Mutating a two-helix minibinder against an AraC family regulator

An exposed leucine, flanked by a glutamine and a lysine, puts a greasy side chain in the middle of an otherwise polar stretch of the target, an AraC family transcriptional regulator from Prevotellaceae. A 63-residue minibinder lays two helices across this site. All structures and binding changes here come from computer prediction, not from laboratory measurement.

Target sequence: MPKPYTSNFNAERMAQIYIDVLRLLQLKRMSRNPKVSARDIAKQIGCDHRAISAAISTQAGLNFHQLIGKIRSNEVAQRLVDPKFSDYTVEEIGLHCGFSSRQSFYNAFHRSFNMTPRQYRLQQLSKS

Starting binder: MATIEEIYEYLDEQVKYLMRQVEEARKTGGSPEAISQLIEAIKQFLISIPIVLVELAAKAKKQ

The binder's first helix meets that leucine, target L27, and its basic neighbours, target R23, K28 and R29. The second runs from target E12 past target I19 and L22 towards target Q78. Below, target residues are labelled as such, and all others belong to the binder. Each mutant is made from the running best, initially the starting binder, and its mutations are dropped unless it takes that place.

1. Q: What happens with E5D, K16E, M19T and A60Y? A: Together they are expected to hurt. E16 turns a like-charge approach to target R23 into a salt bridge, but the short T19 gives up methionine's packing against target Q16 and I19. D5 keeps only the salt bridge to target R29, and Y60 adds little. The lost packing may outweigh the better charge match.

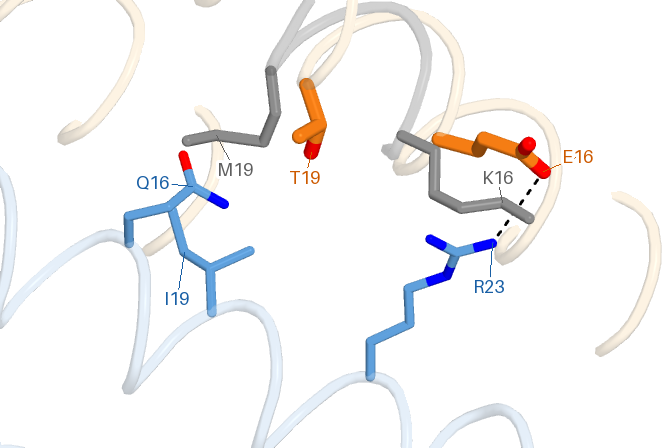
K16E and M19T are shown with old side chains in gray, new ones in orange, and target Q16, I19 and R23 in blue. The close-ups each come from a single predicted structure, whose polar contacts are dashed; only those that persist from model to model count as bonds in the text.

2. Q: How about Y8V, L11V, I42F and L46H? A: This mutant is predicted to diminish binding. The original side chains cover target I19, L22 and L27 between them. No replacement holds a steady contact, and the binder sits differently, suggesting that this hydrophobic cluster helps set its position.

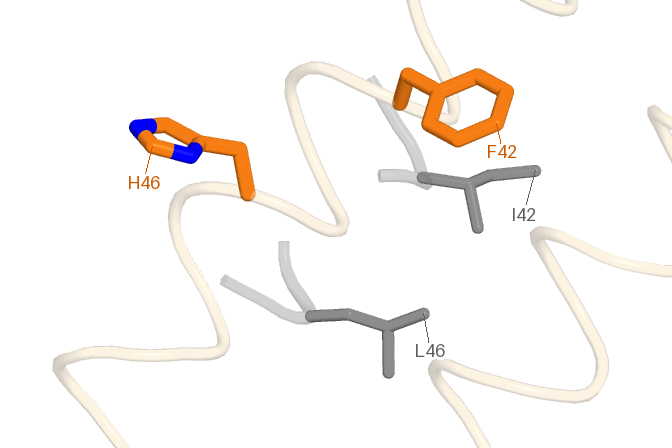
L46H and I42F appear on overlaid binders, with no target residue drawn.

3. Q: What do R26S, K43W and I47L do? A: They are expected to hurt. S26 trades a salt bridge with target E12 for a hydrogen bond. W43 stays against target Y18 but loses target I19 and the hydrogen bond to target Q59. L47 gains target L22 as the binder shifts, apparently too little to compensate.

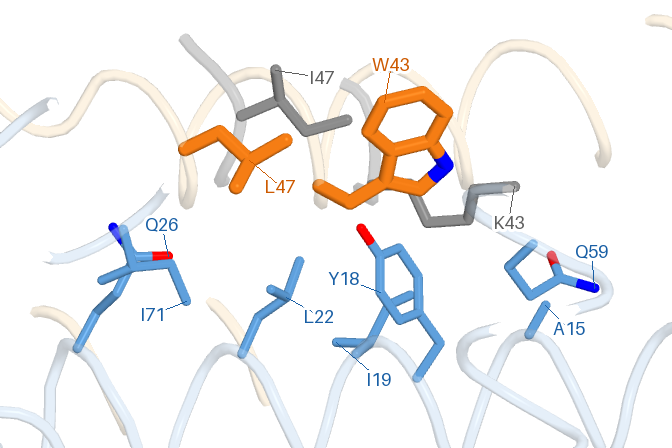
K43W and I47L are shown with target Y18, I19, L22 and Q59.

4. Q: Where do E9D, V15Q, I42W and L46N lead? A: Binding is predicted to diminish sharply. V15, I42 and L46 originally offer nonpolar surface to target I19, L22, R23 and L27. Two polar amides and a bulky ring may suit that surface poorly, but the mutant cannot be placed reliably, so its contacts are unknown.

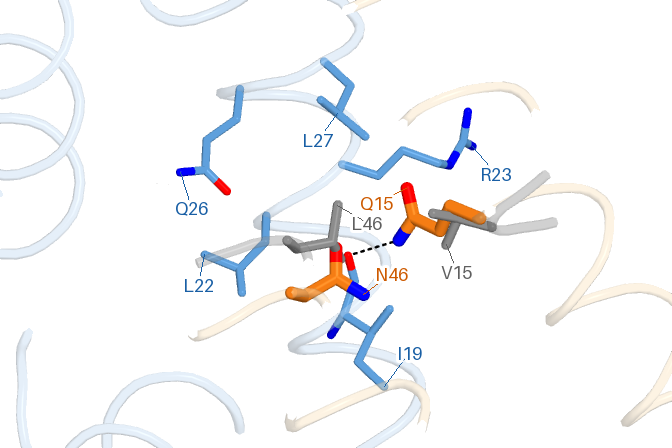
L46N and V15Q appear with target I19, L22, R23, Q26 and L27.

5. Q: What follows from E23T, K43M, L53H and A57F? A: These are expected to hurt badly. M43 adds target A15 but cannot keep lysine's hydrogen bond to target Q59. H53 only grazes target Q78, F57 leaves target D82, and the binder shifts. The rings may fit poorly where the second helix lies close to the target.

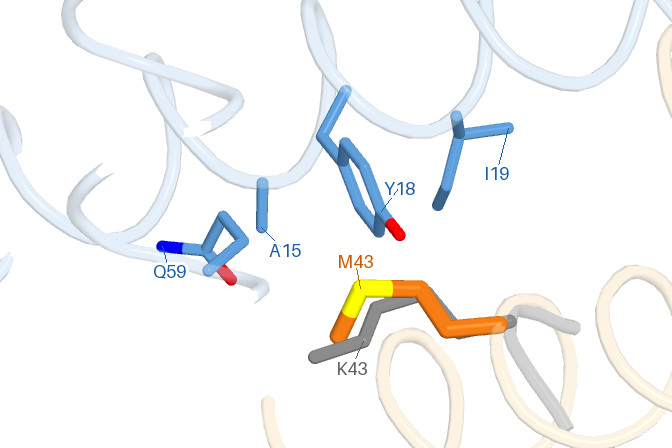
K43M is shown among target A15, Y18, I19 and Q59.

6. Q: And L11K, M19L, P50D and V54L? A: The set is predicted to diminish binding greatly, and no dependable arrangement emerges. In the running best, L11 rests on target L27 and P50 on target Q26 and N74. Burying a charge is costly, which could count against either replacement.

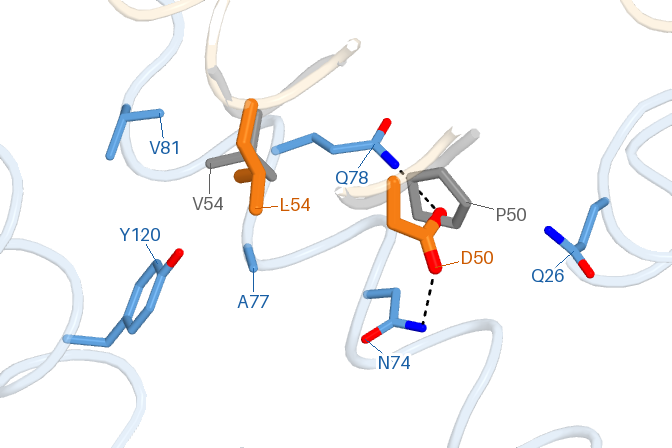
V54L and P50D appear with target Q26, N74, A77 and Q78.

7. Q: How does the binder fare with E9P, I49Y and P50V? A: The trio is expected to hurt. Y49 gains packing against target Q26 and L27, but V50 loses target Q26, and P9 removes the salt bridge to target K28. Proline also lacks a backbone hydrogen bond donor and may disturb the first helix.

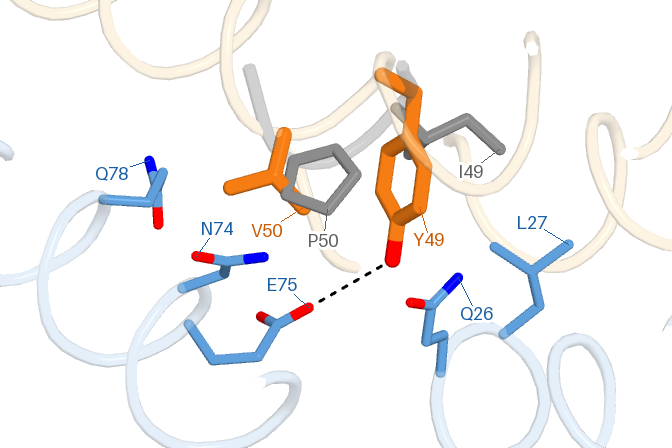
P50V and I49Y are shown with target Q26, L27 and N74.

8. Q: What comes of E5Q, Y8K, D12E and P50Y? A: Predicted binding diminishes steeply. Y8 originally lies against target L27 and R29, and D12 pairs with target R23. Lysine near that basic stretch, or tyrosine in proline's small space, could be responsible, though the mutant's placement is too uncertain to tell.

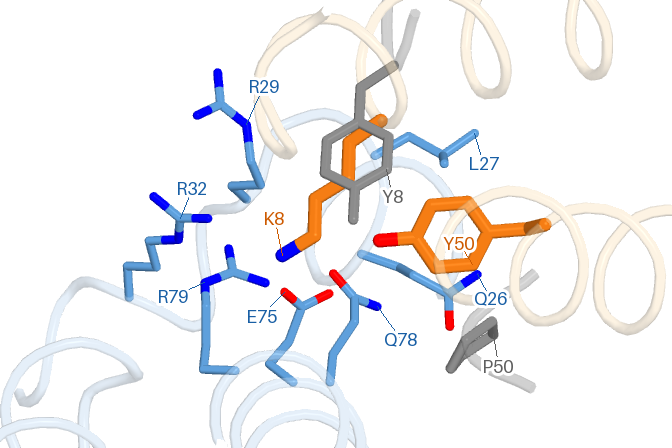
Y8K and P50Y are overlaid on the earlier complex, with target Q26, L27, R29 and Q78.

9. Q: What about I4M, K16M, R26K and K61A? A: They are predicted to boost binding, and this mutant becomes the running best. M16 still lies against target R23, without lysine's like charge. M4 reaches target Q78, A61 swaps a hydrogen bond to target S128 for contact with target P83, and K26 exchanges the salt bridge to target E12 for a hydrogen bond to target Q16. Less repulsion and extra packing are plausible contributors, but neither is isolated.

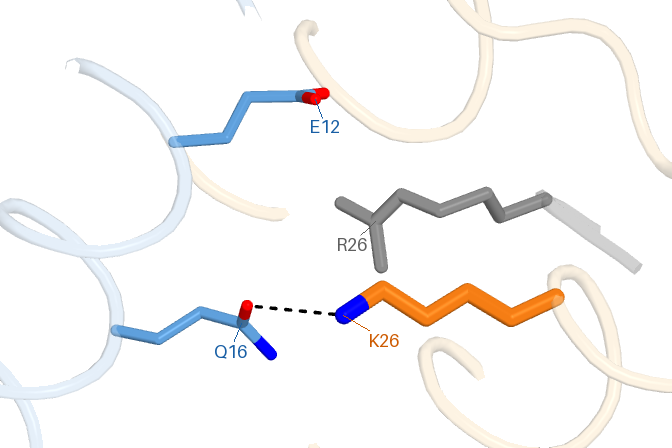
R26K is shown with target E12 and Q16.

10. Q: What is the effect of D12E, M16R, L53K and A60K? A: It is expected to hurt severely. E12 forms salt bridges with target R23 and K28 but leaves target L27. R16 brings positive charge near target K28, and K53 loses leucine's contact with target Q78. An added ion pair seems unable to offset these changes.

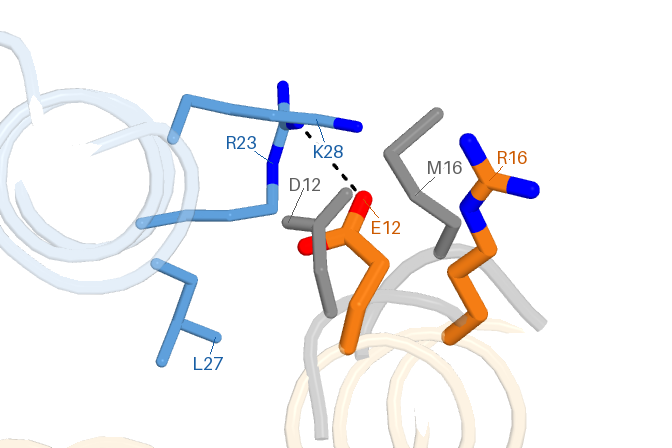
D12E and M16R appear with target R23, L27 and K28.

11. Q: How do M19K, I39L and V54I compare? A: This combination is expected to help, and all three join the running best. K19 keeps contact with target I19 while adding a salt bridge to target D20, a pairing suited to lysine's long stem and charged tip. L39 extends its packing to target I19, and I54 retains target A77 and Q78. Any of them may contribute.

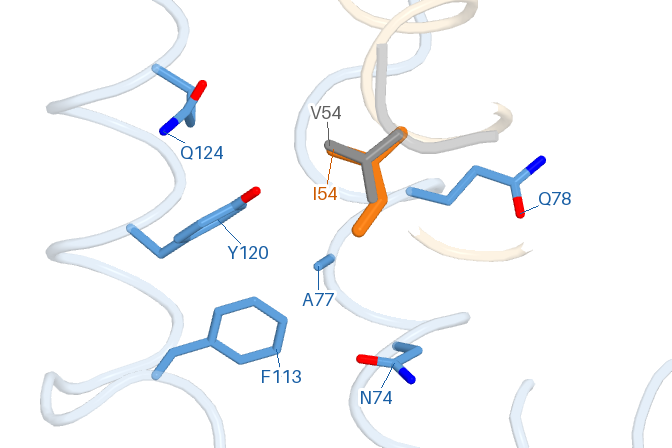
V54I is shown with target N74, A77, Q78, F113 and Y120.

12. Q: What do I42T, P50G and A58I bring? A: Binding is predicted to diminish. The binder adopts another orientation, with T42 off target I19, G50 off target Q26 and N74, and I58 brushing target R23. Glycine removes proline's ring and loosens the backbone, which may unseat the second helix.

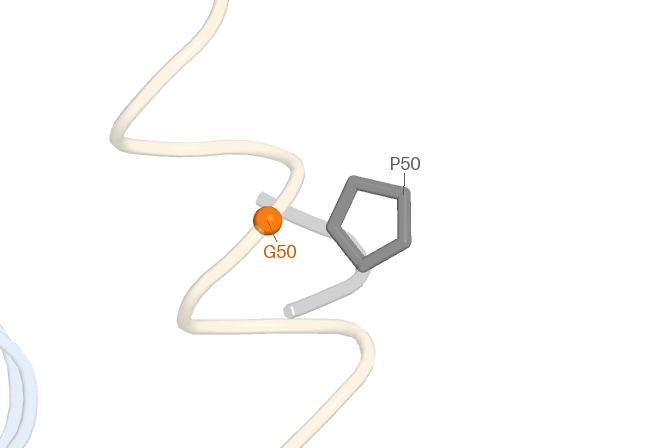
P50G appears on superimposed binders, with no target residue drawn.

13. Q: What happens with V22I, K26R, P50R and A61K? A: These are expected to hurt. The binder docks differently, so R50 meets target I19 instead of target Q26 and N74, while R26 and K61 lose target E12 and P83, respectively. A long, charged arginine may not fit proline's niche.

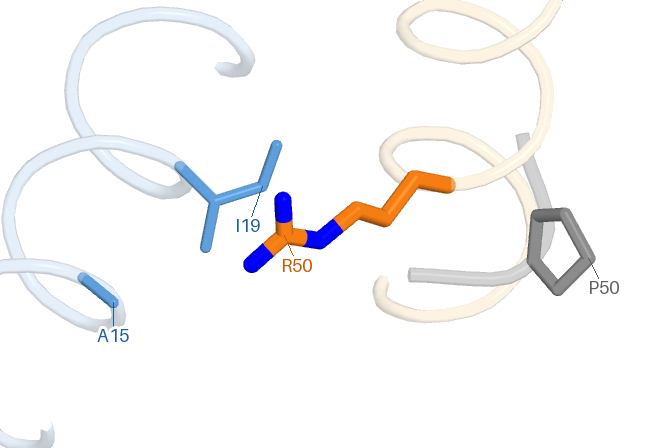
P50R is shown on overlaid binders with target A15 and I19.

14. Q: And L11R, L46V, L53D and A61L? A: They are predicted to diminish binding substantially. R11 still touches target L27, but the shorter V46 loses target I19 and L27, keeping target L22 and the backbone hydrogen bond to target Q26. D53 and L61 part from target Q78 and P83. Thinner packing along the second helix is a likely explanation.

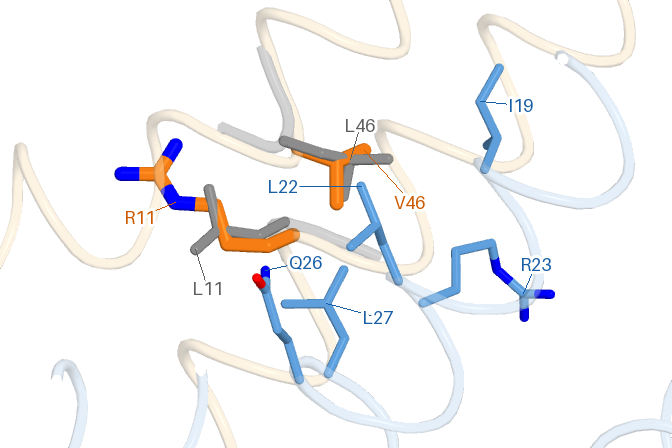
L46V and L11R appear with target I19, L22, Q26 and L27.

15. Q: Where do I35V, I42T and P50G lead? A: The mutant is expected to hurt. Their respective contacts with target E12, target I19, and target Q26 and N74 vanish as the binder relocates. Mutant 12 shares I42T and P50G, so suspicion falls on that pair.

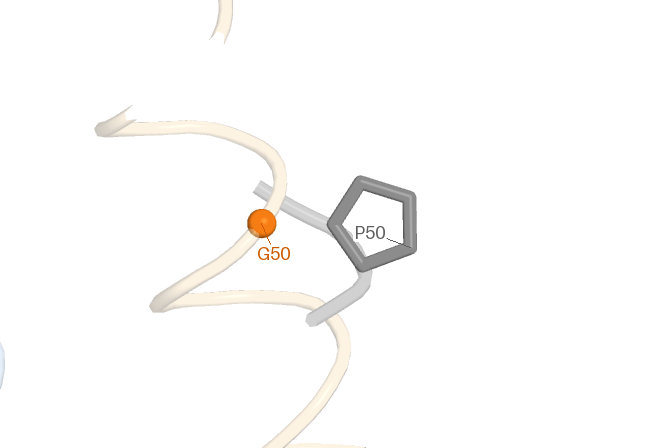
An overlay of the binders shows P50G, without target residues.

16. Q: What of M16Q, K19Q and P32H? A: Predicted binding is about unchanged. Q16 stays against target R23, Q19 keeps target I19 and hydrogen bonds to target D20, and H32 picks up target N8. The salt bridge at position 19 therefore looks replaceable, at least in this company.

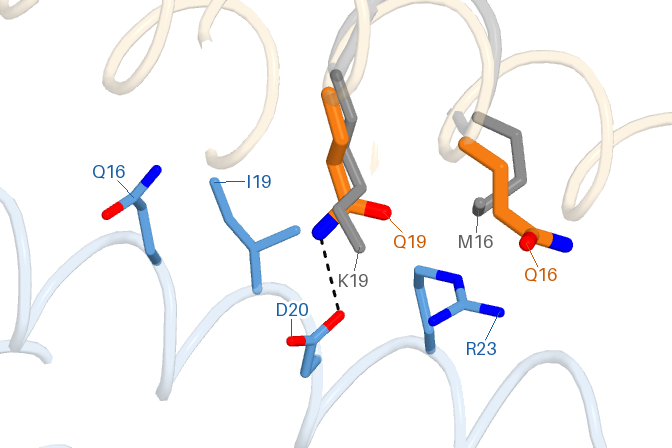
K19Q and M16Q are shown with target Q16, I19, D20 and R23.

17. Q: How about M16K, T28S, A58K and A61R? A: They are expected neither to help nor to hurt appreciably. K16 restores the like charge beside target R23, while K58 gains target V81 and a hydrogen bond to target Q124, and R61 adds target L125. These effects may cancel, or each may simply be small.

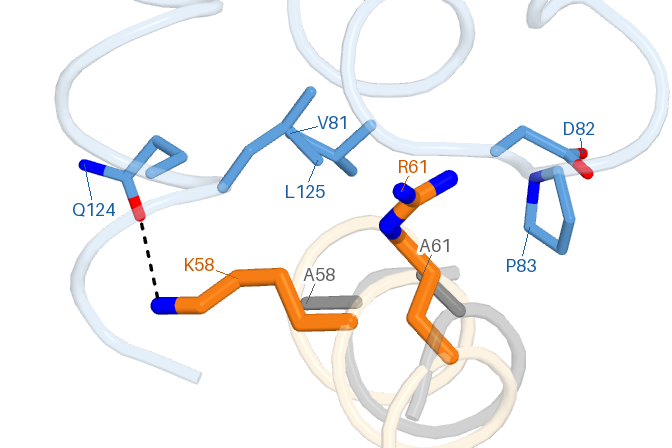
A61R and A58K appear with target V81, P83, Q124 and L125.

18. Q: What do Q14K, I42T and I51D do? A: They leave predicted binding roughly level. Positions 14 and 51 make no lasting target contact before or after, and T42 still rests on target I19. Since threonine is tolerated here, P50G becomes the likelier cause in mutants 12 and 15.

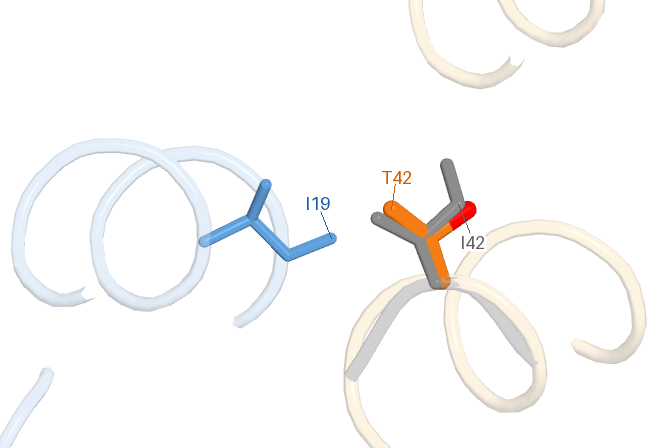
I42T is shown beside target I19.

19. Q: What follows from E5W, L46V, I54M and A57L? A: The set is expected to hurt greatly. The binder moves to another position, where V46 and L57 lose their contacts and M54 meets target R23 rather than target A77 and Q78. L46V also occurs in mutant 14, suggesting that leucine's reach matters, though crowding at position 57 could contribute.

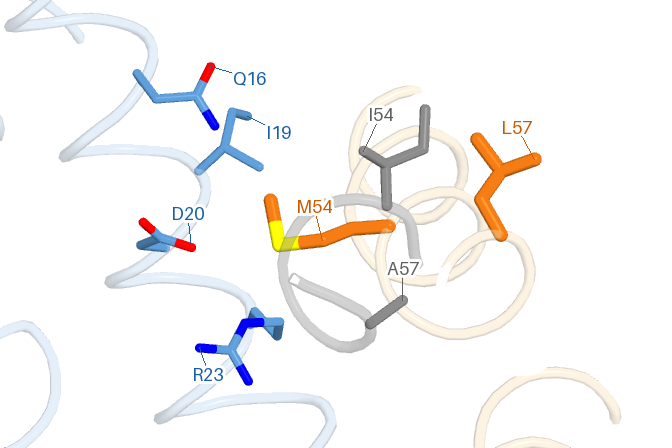
I54M and A57L appear on overlaid binders with target Q16, I19, D20 and R23.

The overall best is mutant 11, which carries I4M, K16M, M19K, R26K, I39L, V54I and K61A and is predicted to bind far better than the starting binder.

Final binder: MATMEEIYEYLDEQVMYLKRQVEEAKKTGGSPEAISQLLEAIKQFLISIPIVLIELAAKAAKQ

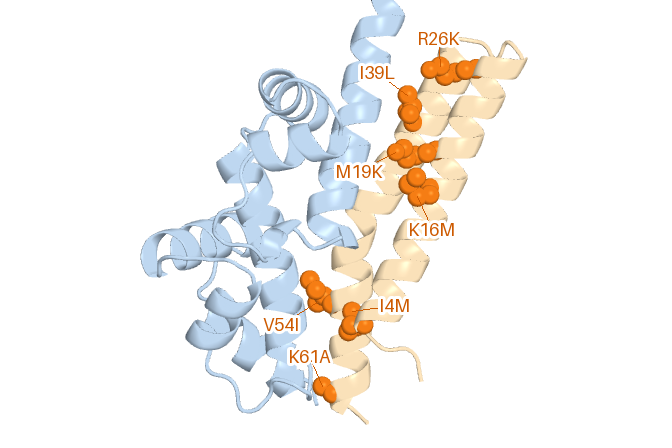
The whole final complex shows the target in pale blue and the binder in pale orange, with side chains that differ from the start as orange spheres.

What, then, does this target want? Because the mutations come in groups, each preference is an inference. The predictions favor a nonpolar core over target I19, L22 and L27, with leucine at position 46 supported by Y8, L11, L39, I42 and I49. Further along, they favor compact P50 against target Q26 and N74, aliphatic L53 and I54 around target Q78, and small A57 beside target D82.

Around that core, they favor complementary polar groups: D12 for target R23, K43 for target Q59, and lysine or glutamine at position 19 to span target I19 and D20. Positions 16 and 61 allow some variety, and position 42 accepts threonine. The changes to avoid, by these predictions, are shortening L46 or making it polar, replacing P50, putting charged or polar residues at positions 11 and 53, and adding bulk at position 57.